Scientist: The target is a Sel1 repeat family protein from a Nitrosomonadaceae bacterium: MNNESDDFIDDLKYALDAWIREDYKTAYKVLLPLAEQEDTGAQFLIGLMYSSGLGVSQDIKTAFKWFRLAADQGDPDAQYVLGVSYDWGETVPKGCLGEGVPKDYKEALKWYRLSAEQGFAEAQYNLGVLHYHGRGVLQDHEEAAKWWKLAAEQKLEIAQWNLEMMHENSLN

The starting binder is a nanobody: QVQLQESGGGLVQAGGSLRLSCVASGRTVNALIMVWFRQAPGKERKFVAAIWGLNILYAESVKGRFTISRDNAKNTVHLQMNSLKPEDTAVYYCHSIDAITLEQYWGKGTQVTVSS

Where do they meet?

Colleague: On a mostly helical surface. The target offers hydrophobic side chains such as Leu16, Trp19, Ile20, Phe44, Leu48, Tyr80 and Phe120, alongside polar ones such as Lys13, Asp77, Glu122 and Gln154. The nanobody uses all three CDR loops and some framework. Numbering is sequential along each chain and follows no antibody scheme. Every structure and outcome here is a computed prediction, with nothing measured in a lab.

Scientist: Call the best design so far the parent. What happens with isoleucine in place of Gln104, in CDR3?

Colleague: The glutamine only grazes the target's Trp19, Ile20, Glu22 and Tyr24. This candidate is expected to be a much weaker binder, and the parent stays. It has no reliable predicted placement on the target, so contacts cannot explain the drop.

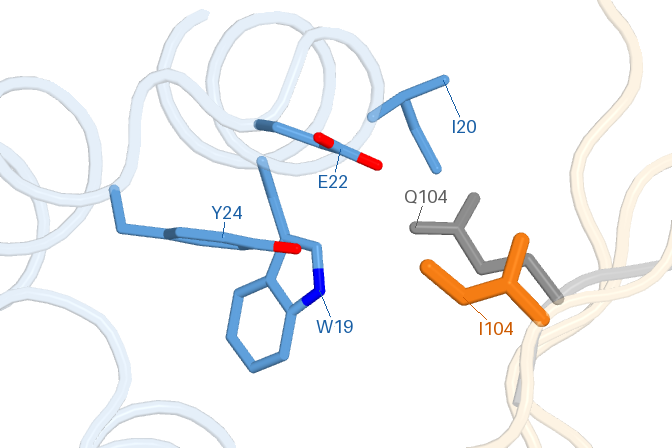
Isoleucine (orange) in place of Gln104 (gray), with target residues Trp19, Ile20, Glu22 and Tyr24 in blue. The close-ups each come from a single predicted structure, whose polar contacts are dashed; the text follows the consensus of the predictions, so the two can differ.

Scientist: What about tyrosine in place of Arg27, together with leucine in place of Ile100?

Colleague: Arg27, in CDR1, brushes the target's Glu122, while Ile100, in CDR3, rests against its Tyr80. A much weaker binder is expected, so neither substitution is kept. The binding geometry is uncertain, and either change could be responsible.

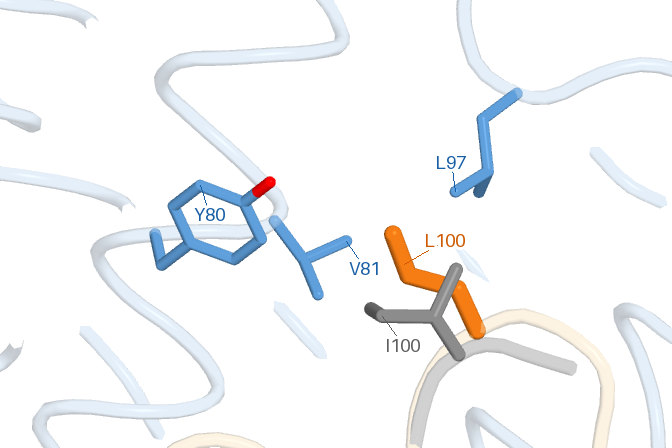
Leucine in place of Ile100, near target Tyr80, Val81 and Leu97.

Scientist: And threonine in place of Ile33, with tyrosine in place of Leu102?

Colleague: Ile33 of CDR1 lies against target Leu16, and Leu102 of CDR3 against target Leu48 and Leu54. This too is expected to be a far weaker binder and is dropped. No dependable complex emerges. Both substitutions bring hydroxyl groups to hydrophobic contacts, and tyrosine adds bulk, which may suit the site poorly, but their effects cannot be separated.

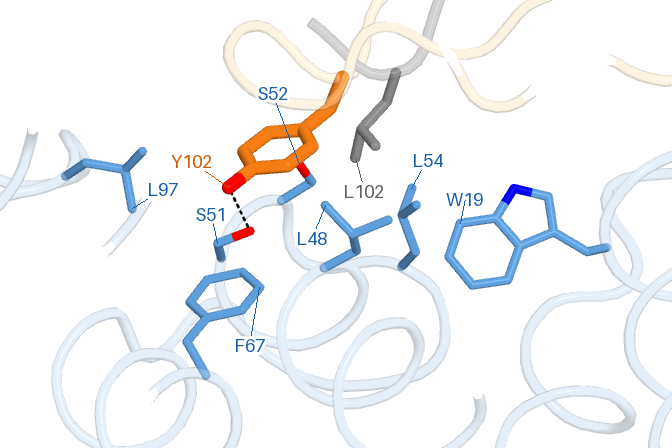
Tyrosine in place of Leu102, with target residues including Trp19, Leu48, Ser52 and Leu54.

Scientist: How does lysine in place of Gly53 fare?

Colleague: That CDR2 glycine hydrogen-bonds through its backbone to target Asp77. The candidate is expected to be a much weaker binder than the parent, and its position on the target is unresolved. Lysine might seem a natural partner for aspartate, but this spot may lack room for a side chain or need glycine's backbone freedom.

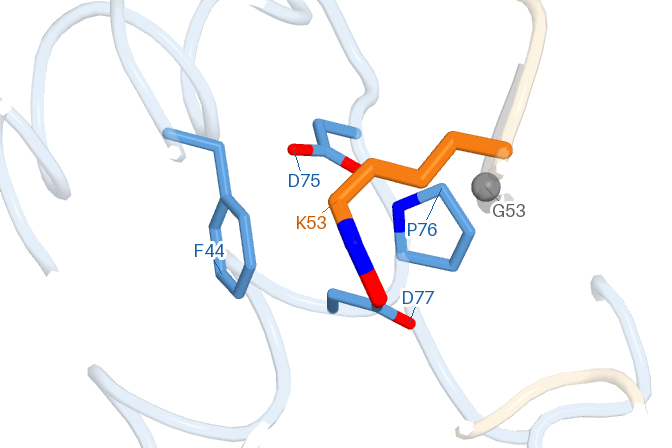
Lysine in place of Gly53, beside target Phe44, Asp75, Pro76 and Asp77.

Scientist: What does alanine in place of Leu102 do?

Colleague: It shortens the side chain that meets target Leu48 and Leu54. The result is expected to be a much stronger binder and becomes the parent. Alanine keeps the Leu48 contact, while the binder's Ile97 gains packing against target Trp19 and its Gln104 hydrogen-bonds to target Tyr24. The smaller residue probably lets the rest of CDR3 settle closer.

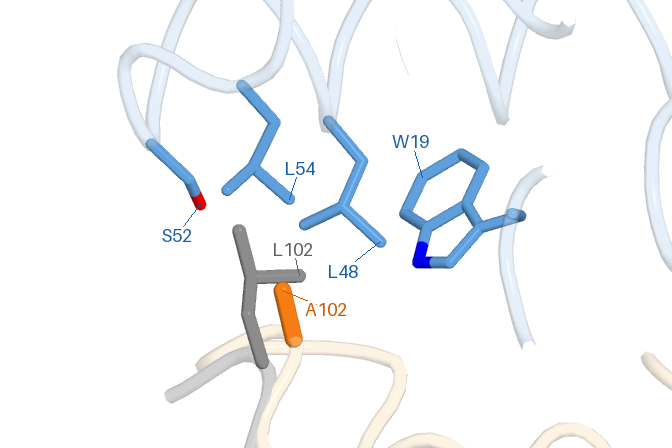
Alanine in place of Leu102, among target Trp19, Leu48, Ser52 and Leu54.

Scientist: On that parent, what about valine in place of Ala99?

Colleague: Ala99, also in CDR3, sits against target Phe44. With valine the design is expected to be a stronger binder, so this substitution is carried forward too. The Phe44 contact remains, binder Ile100 reaches target Leu97, and binder Asn30 hydrogen-bonds to the backbone of target Ala121. Valine may fill the space beside the aromatic ring better and steady the loop.

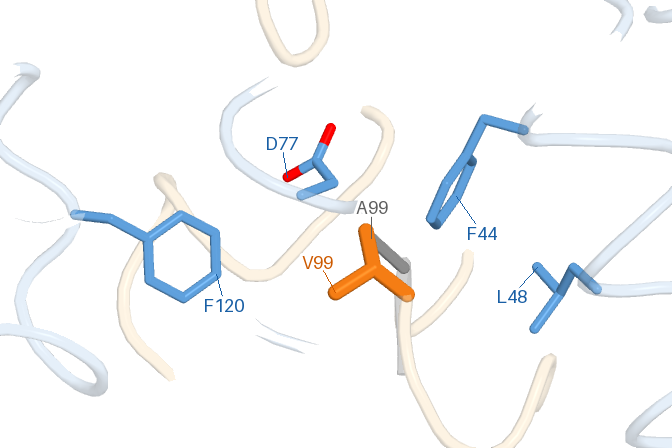
Valine in place of Ala99, with target Phe44, Leu48, Asp77 and Phe120.

Scientist: Suppose we have valine in place of Thr28 and aspartate in place of Tyr58.

Colleague: Thr28, in CDR1, touches target Ala121, Glu122 and Leu156 and hydrogen-bonds to that glutamate. Tyr58, in CDR2, hardly reaches target Lys13. This is expected to be about as strong a binder as the parent, which stays. Valine retains only the Leu156 contact, aspartate remains peripheral, and the contacts just gained by Asn30 and Ile100 disappear. The threonine's hydrogen bond seems dispensable, unless the substitutions offset each other.

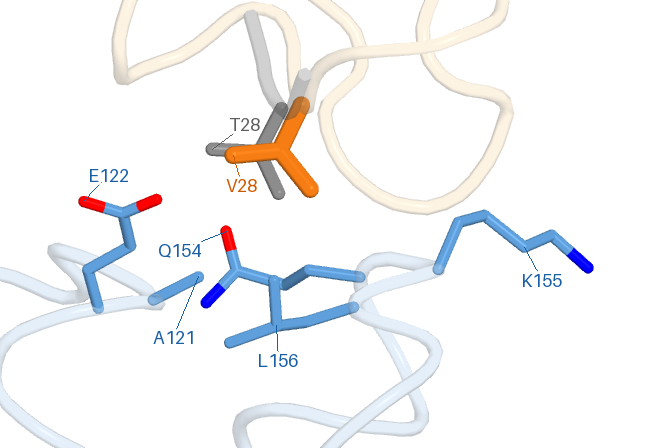
Valine in place of Thr28, with target residues including Ala121, Glu122 and Leu156.

Scientist: And leucine in place of the binder's Ile97?

Colleague: This CDR3 isoleucine lies against target Trp19 and Ile20. Expected binding strength is essentially unchanged, and isoleucine is retained. Leucine touches Trp19 but gives up Ile20, and the bond from Gly53 to target Asp77 is lost. The contacts do not explain why that costs so little.

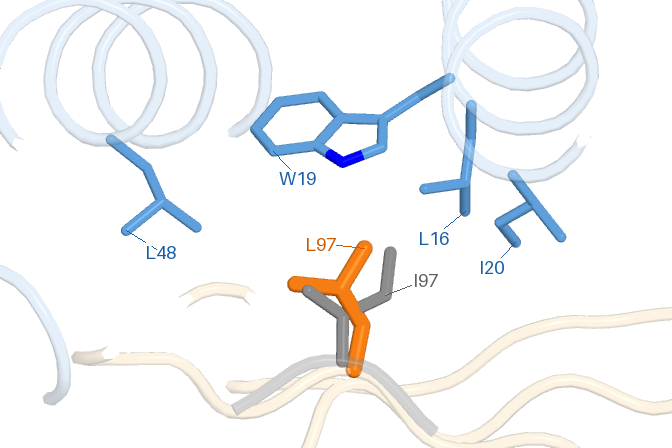
Leucine in place of Ile97, near target Leu16, Trp19, Ile20 and Leu48.

Scientist: What comes of proline in place of Ile100?

Colleague: In the parent, Ile100 contacts target Tyr80 and Leu97. The proline candidate is expected to be a far weaker binder. Proline makes no lasting contact, and CDR1 loses both a salt bridge from Arg27 to target Glu122 and the bond from Asn30 to target Ala121. Its ring probably bends CDR3 away from a patch that isoleucine's shape fits well.

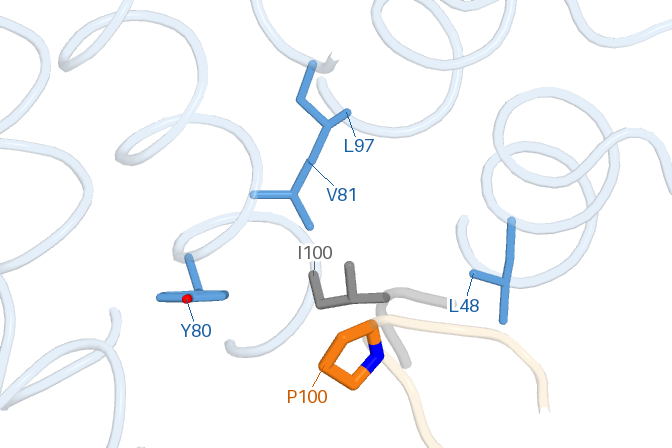
Proline in place of Ile100, with target Leu48, Tyr80, Val81 and Leu97.

Scientist: And proline in place of Ala31, in CDR1?

Colleague: The alanine only skims target Phe120 and Glu122. A weaker binder is expected, so the parent stands. Proline does press against Phe120, but Arg27 and Thr28 lose their polar links to target Glu122, and Thr28 leaves target Ala121. A constrained backbone may be displacing these neighbours.

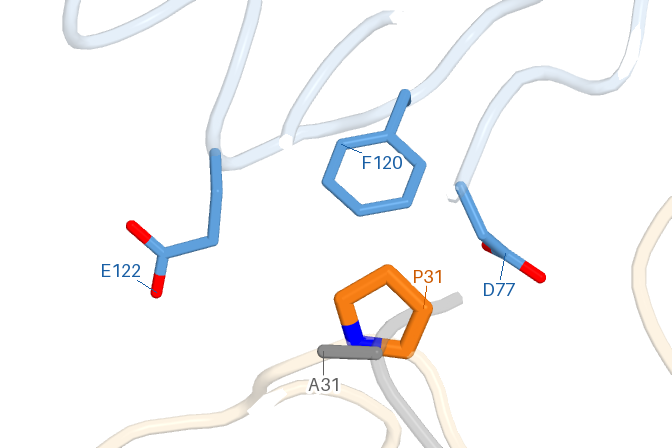
Proline in place of Ala31, beside target Asp77, Phe120 and Glu122.

Scientist: How about leucine in place of Ile33?

Colleague: Its partner is still target Leu16. The candidate is expected to be a weaker binder and is set aside. Leucine keeps that contact, Tyr58 gains a backbone hydrogen bond to target Lys13, and Val99 meets target Asp77. However, Asn30 loses its bond to target Ala121, and Ile97 leaves target Ile20. Isoleucine's particular shape may help position the surrounding loops.

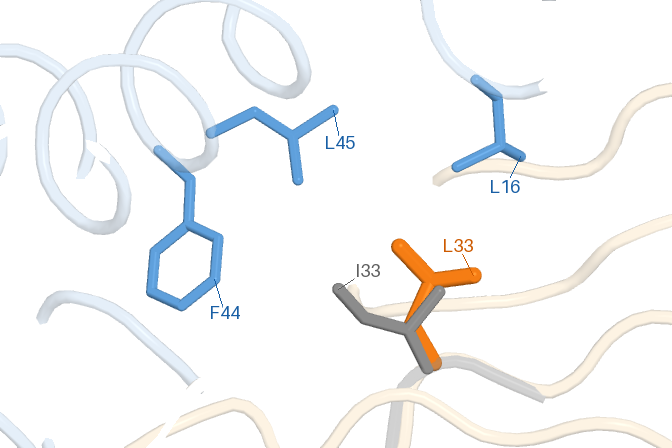
Leucine in place of Ile33, near target Leu16, Phe44 and Leu45.

Scientist: What happens with tyrosine in place of Ala31?

Colleague: Again the starting point is alanine's faint contact with target Phe120 and Glu122. This is expected to be neither a stronger nor a weaker binder, so alanine stays. Tyrosine lies against both of those residues and target Tyr80, but Arg27's salt bridge goes. The gain and loss may cancel.

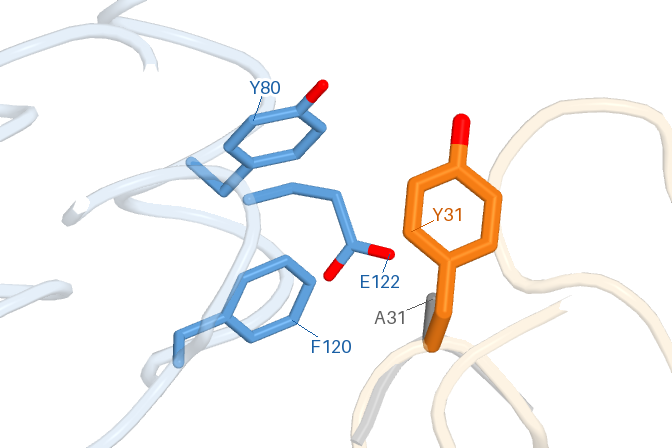
Tyrosine in place of Ala31, with target Tyr80, Phe120 and Glu122.

Scientist: And valine in place of Ile97?

Colleague: That trims the side chain resting on target Trp19 and Ile20. A binder of similar strength is expected, and the parent is unchanged. Valine holds both contacts, and Gln104 now leans on Ile20 as well. Together with the leucine result, this suggests that the position accepts several aliphatic shapes.

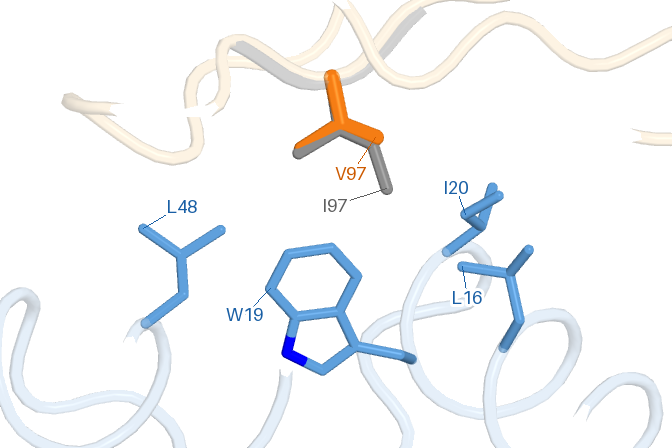
Valine in place of Ile97, among target Leu16, Trp19, Ile20 and Leu48.

Scientist: What about isoleucine in place of Ala31, plus glycine in place of Ala102?

Colleague: Ala31 is at the fringe of target Phe120 and Glu122, and Ala102 sits on target Leu48. The pair is expected to make a much weaker binder, and neither is kept. Isoleucine packs against Phe120 and Glu122, while glycine scarcely reaches the target. Binder Tyr58 and Thr101 gain backbone hydrogen bonds to target Lys13 and Ser52, but Arg27's salt bridge, Asn30's bond to target Ala121 and Ile33's contact with target Leu16 vanish. Binder Glu60 also approaches the like-charged target Asp10. Glycine may loosen CDR3, or isoleucine may disturb CDR1; this candidate cannot distinguish them.

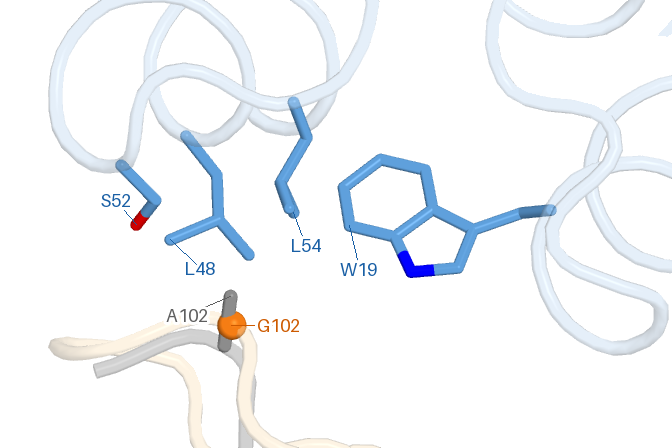
Glycine in place of Ala102, near target Trp19, Leu48, Ser52 and Leu54.

Scientist: How does tryptophan in place of Leu57 do?

Colleague: This CDR2 leucine rests on target Leu12 and Lys13. With tryptophan, a far weaker binder is expected. The ring touches target Leu12, Leu16, Gly41 and Leu45, the patch that binder Trp52 covers in the parent. Framework Phe47 gains target Leu16, but Trp52, Ile33 and Val35 lose target Leu12, Leu16 and Ile20, respectively. The added bulk probably crowds out existing contacts.

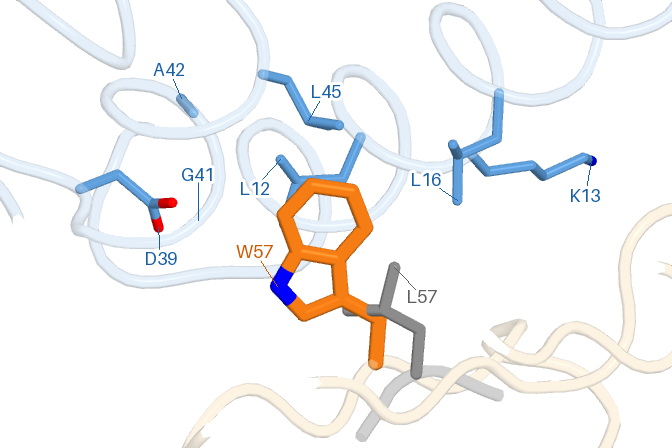
Tryptophan in place of Leu57, with target residues including Leu12, Lys13, Leu16, Gly41 and Leu45.

Scientist: And threonine in place of Asn30, with phenylalanine in place of Trp52?

Colleague: Asn30 of CDR1 touches target Phe120 and bonds to the backbone of Ala121. Trp52 of CDR2 covers target Leu12, Leu16, Gly41 and Leu45. This candidate is expected to be a stronger binder and becomes the parent. Threonine preserves both of asparagine's interactions, while phenylalanine keeps Gly41 and Leu45. Thr28 adds a backbone hydrogen bond to target Glu122, framework Asn75 meets target Lys155, and Val99 meets target Asp77. More compact side chains may improve the overall seating, though neither substitution can be credited alone.

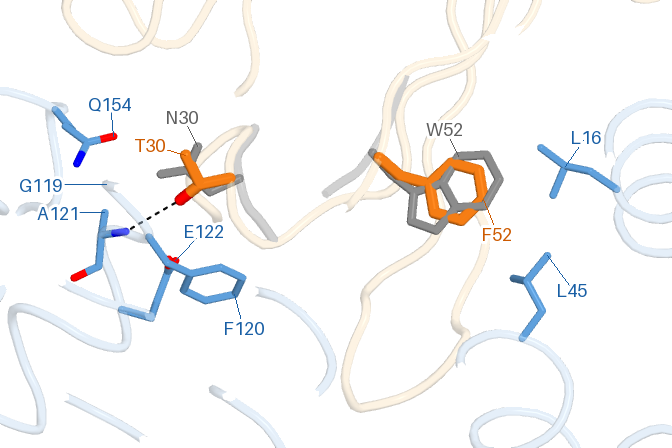
Threonine in place of Asn30 and phenylalanine in place of Trp52, with target residues including Leu16, Leu45, Phe120 and Ala121.

Scientist: What does glutamine in place of Tyr58 do?

Colleague: The tyrosine makes only glancing contact with target Lys13. The candidate is expected to be about as strong a binder as the parent and is not adopted. Glutamine is just as marginal there, so this side chain probably contributes little.

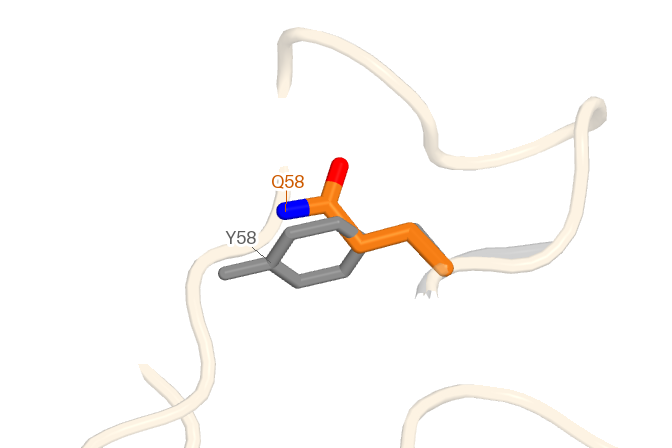
Glutamine in place of Tyr58, with no target residue near enough to be drawn.

Scientist: Which design is best overall?

Colleague: The one with threonine in place of Asn30, phenylalanine in place of Trp52, valine in place of Ala99 and alanine in place of Leu102. It is expected to be a much stronger binder than the starting nanobody, and its interface is predicted with confidence.

Its sequence is: QVQLQESGGGLVQAGGSLRLSCVASGRTVTALIMVWFRQAPGKERKFVAAIFGLNILYAESVKGRFTISRDNAKNTVHLQMNSLKPEDTAVYYCHSIDVITAEQYWGKGTQVTVSS

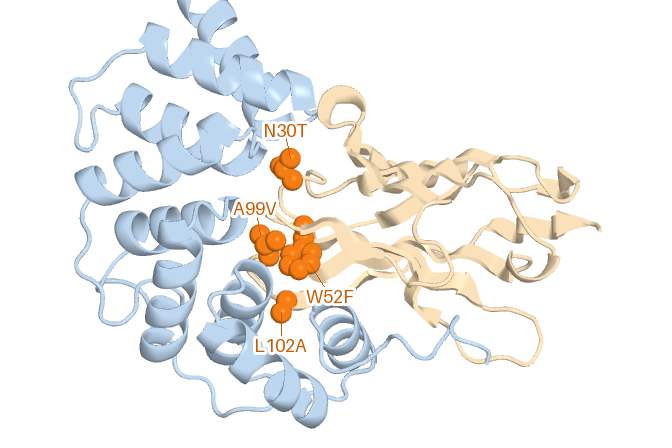
The whole final complex, with the target in pale blue, the binder in pale orange and side chains that differ from the start as orange spheres.

Scientist: So what does this target want from a binder?

Colleague: The predictions favor hydrophobic side chains of carefully matched size. In CDR3, that means alanine at 102 against target Trp19 and Leu48, valine at 99 against Phe44, and isoleucine at 100 against Tyr80, Val81 and Leu97. Position 97 takes isoleucine, leucine or valine. Gln104 is worth keeping, and it joins binder Val35, Phe37, His95, Ile97 and Trp106 around target Ile20.

In CDR2, they favor glycine at 53, with its backbone facing target Asp77, and leucine at 57. Phenylalanine at 52 is favored as a pair with threonine at 30. CDR1 packs against target Phe120 and makes polar links to Ala121 and Glu122, though some of those links can go without a predicted penalty. Position 58 appears permissive.

They argue against proline at 31 or 100, leucine at 33, lysine at 53, tryptophan at 57, isoleucine at 104 and bulk at 102. Glycine at 102 is suspect too, though it appears only alongside another substitution. On this surface, a side chain that lets its neighbours reach the target can be worth more in the predictions than one that makes extra contacts of its own.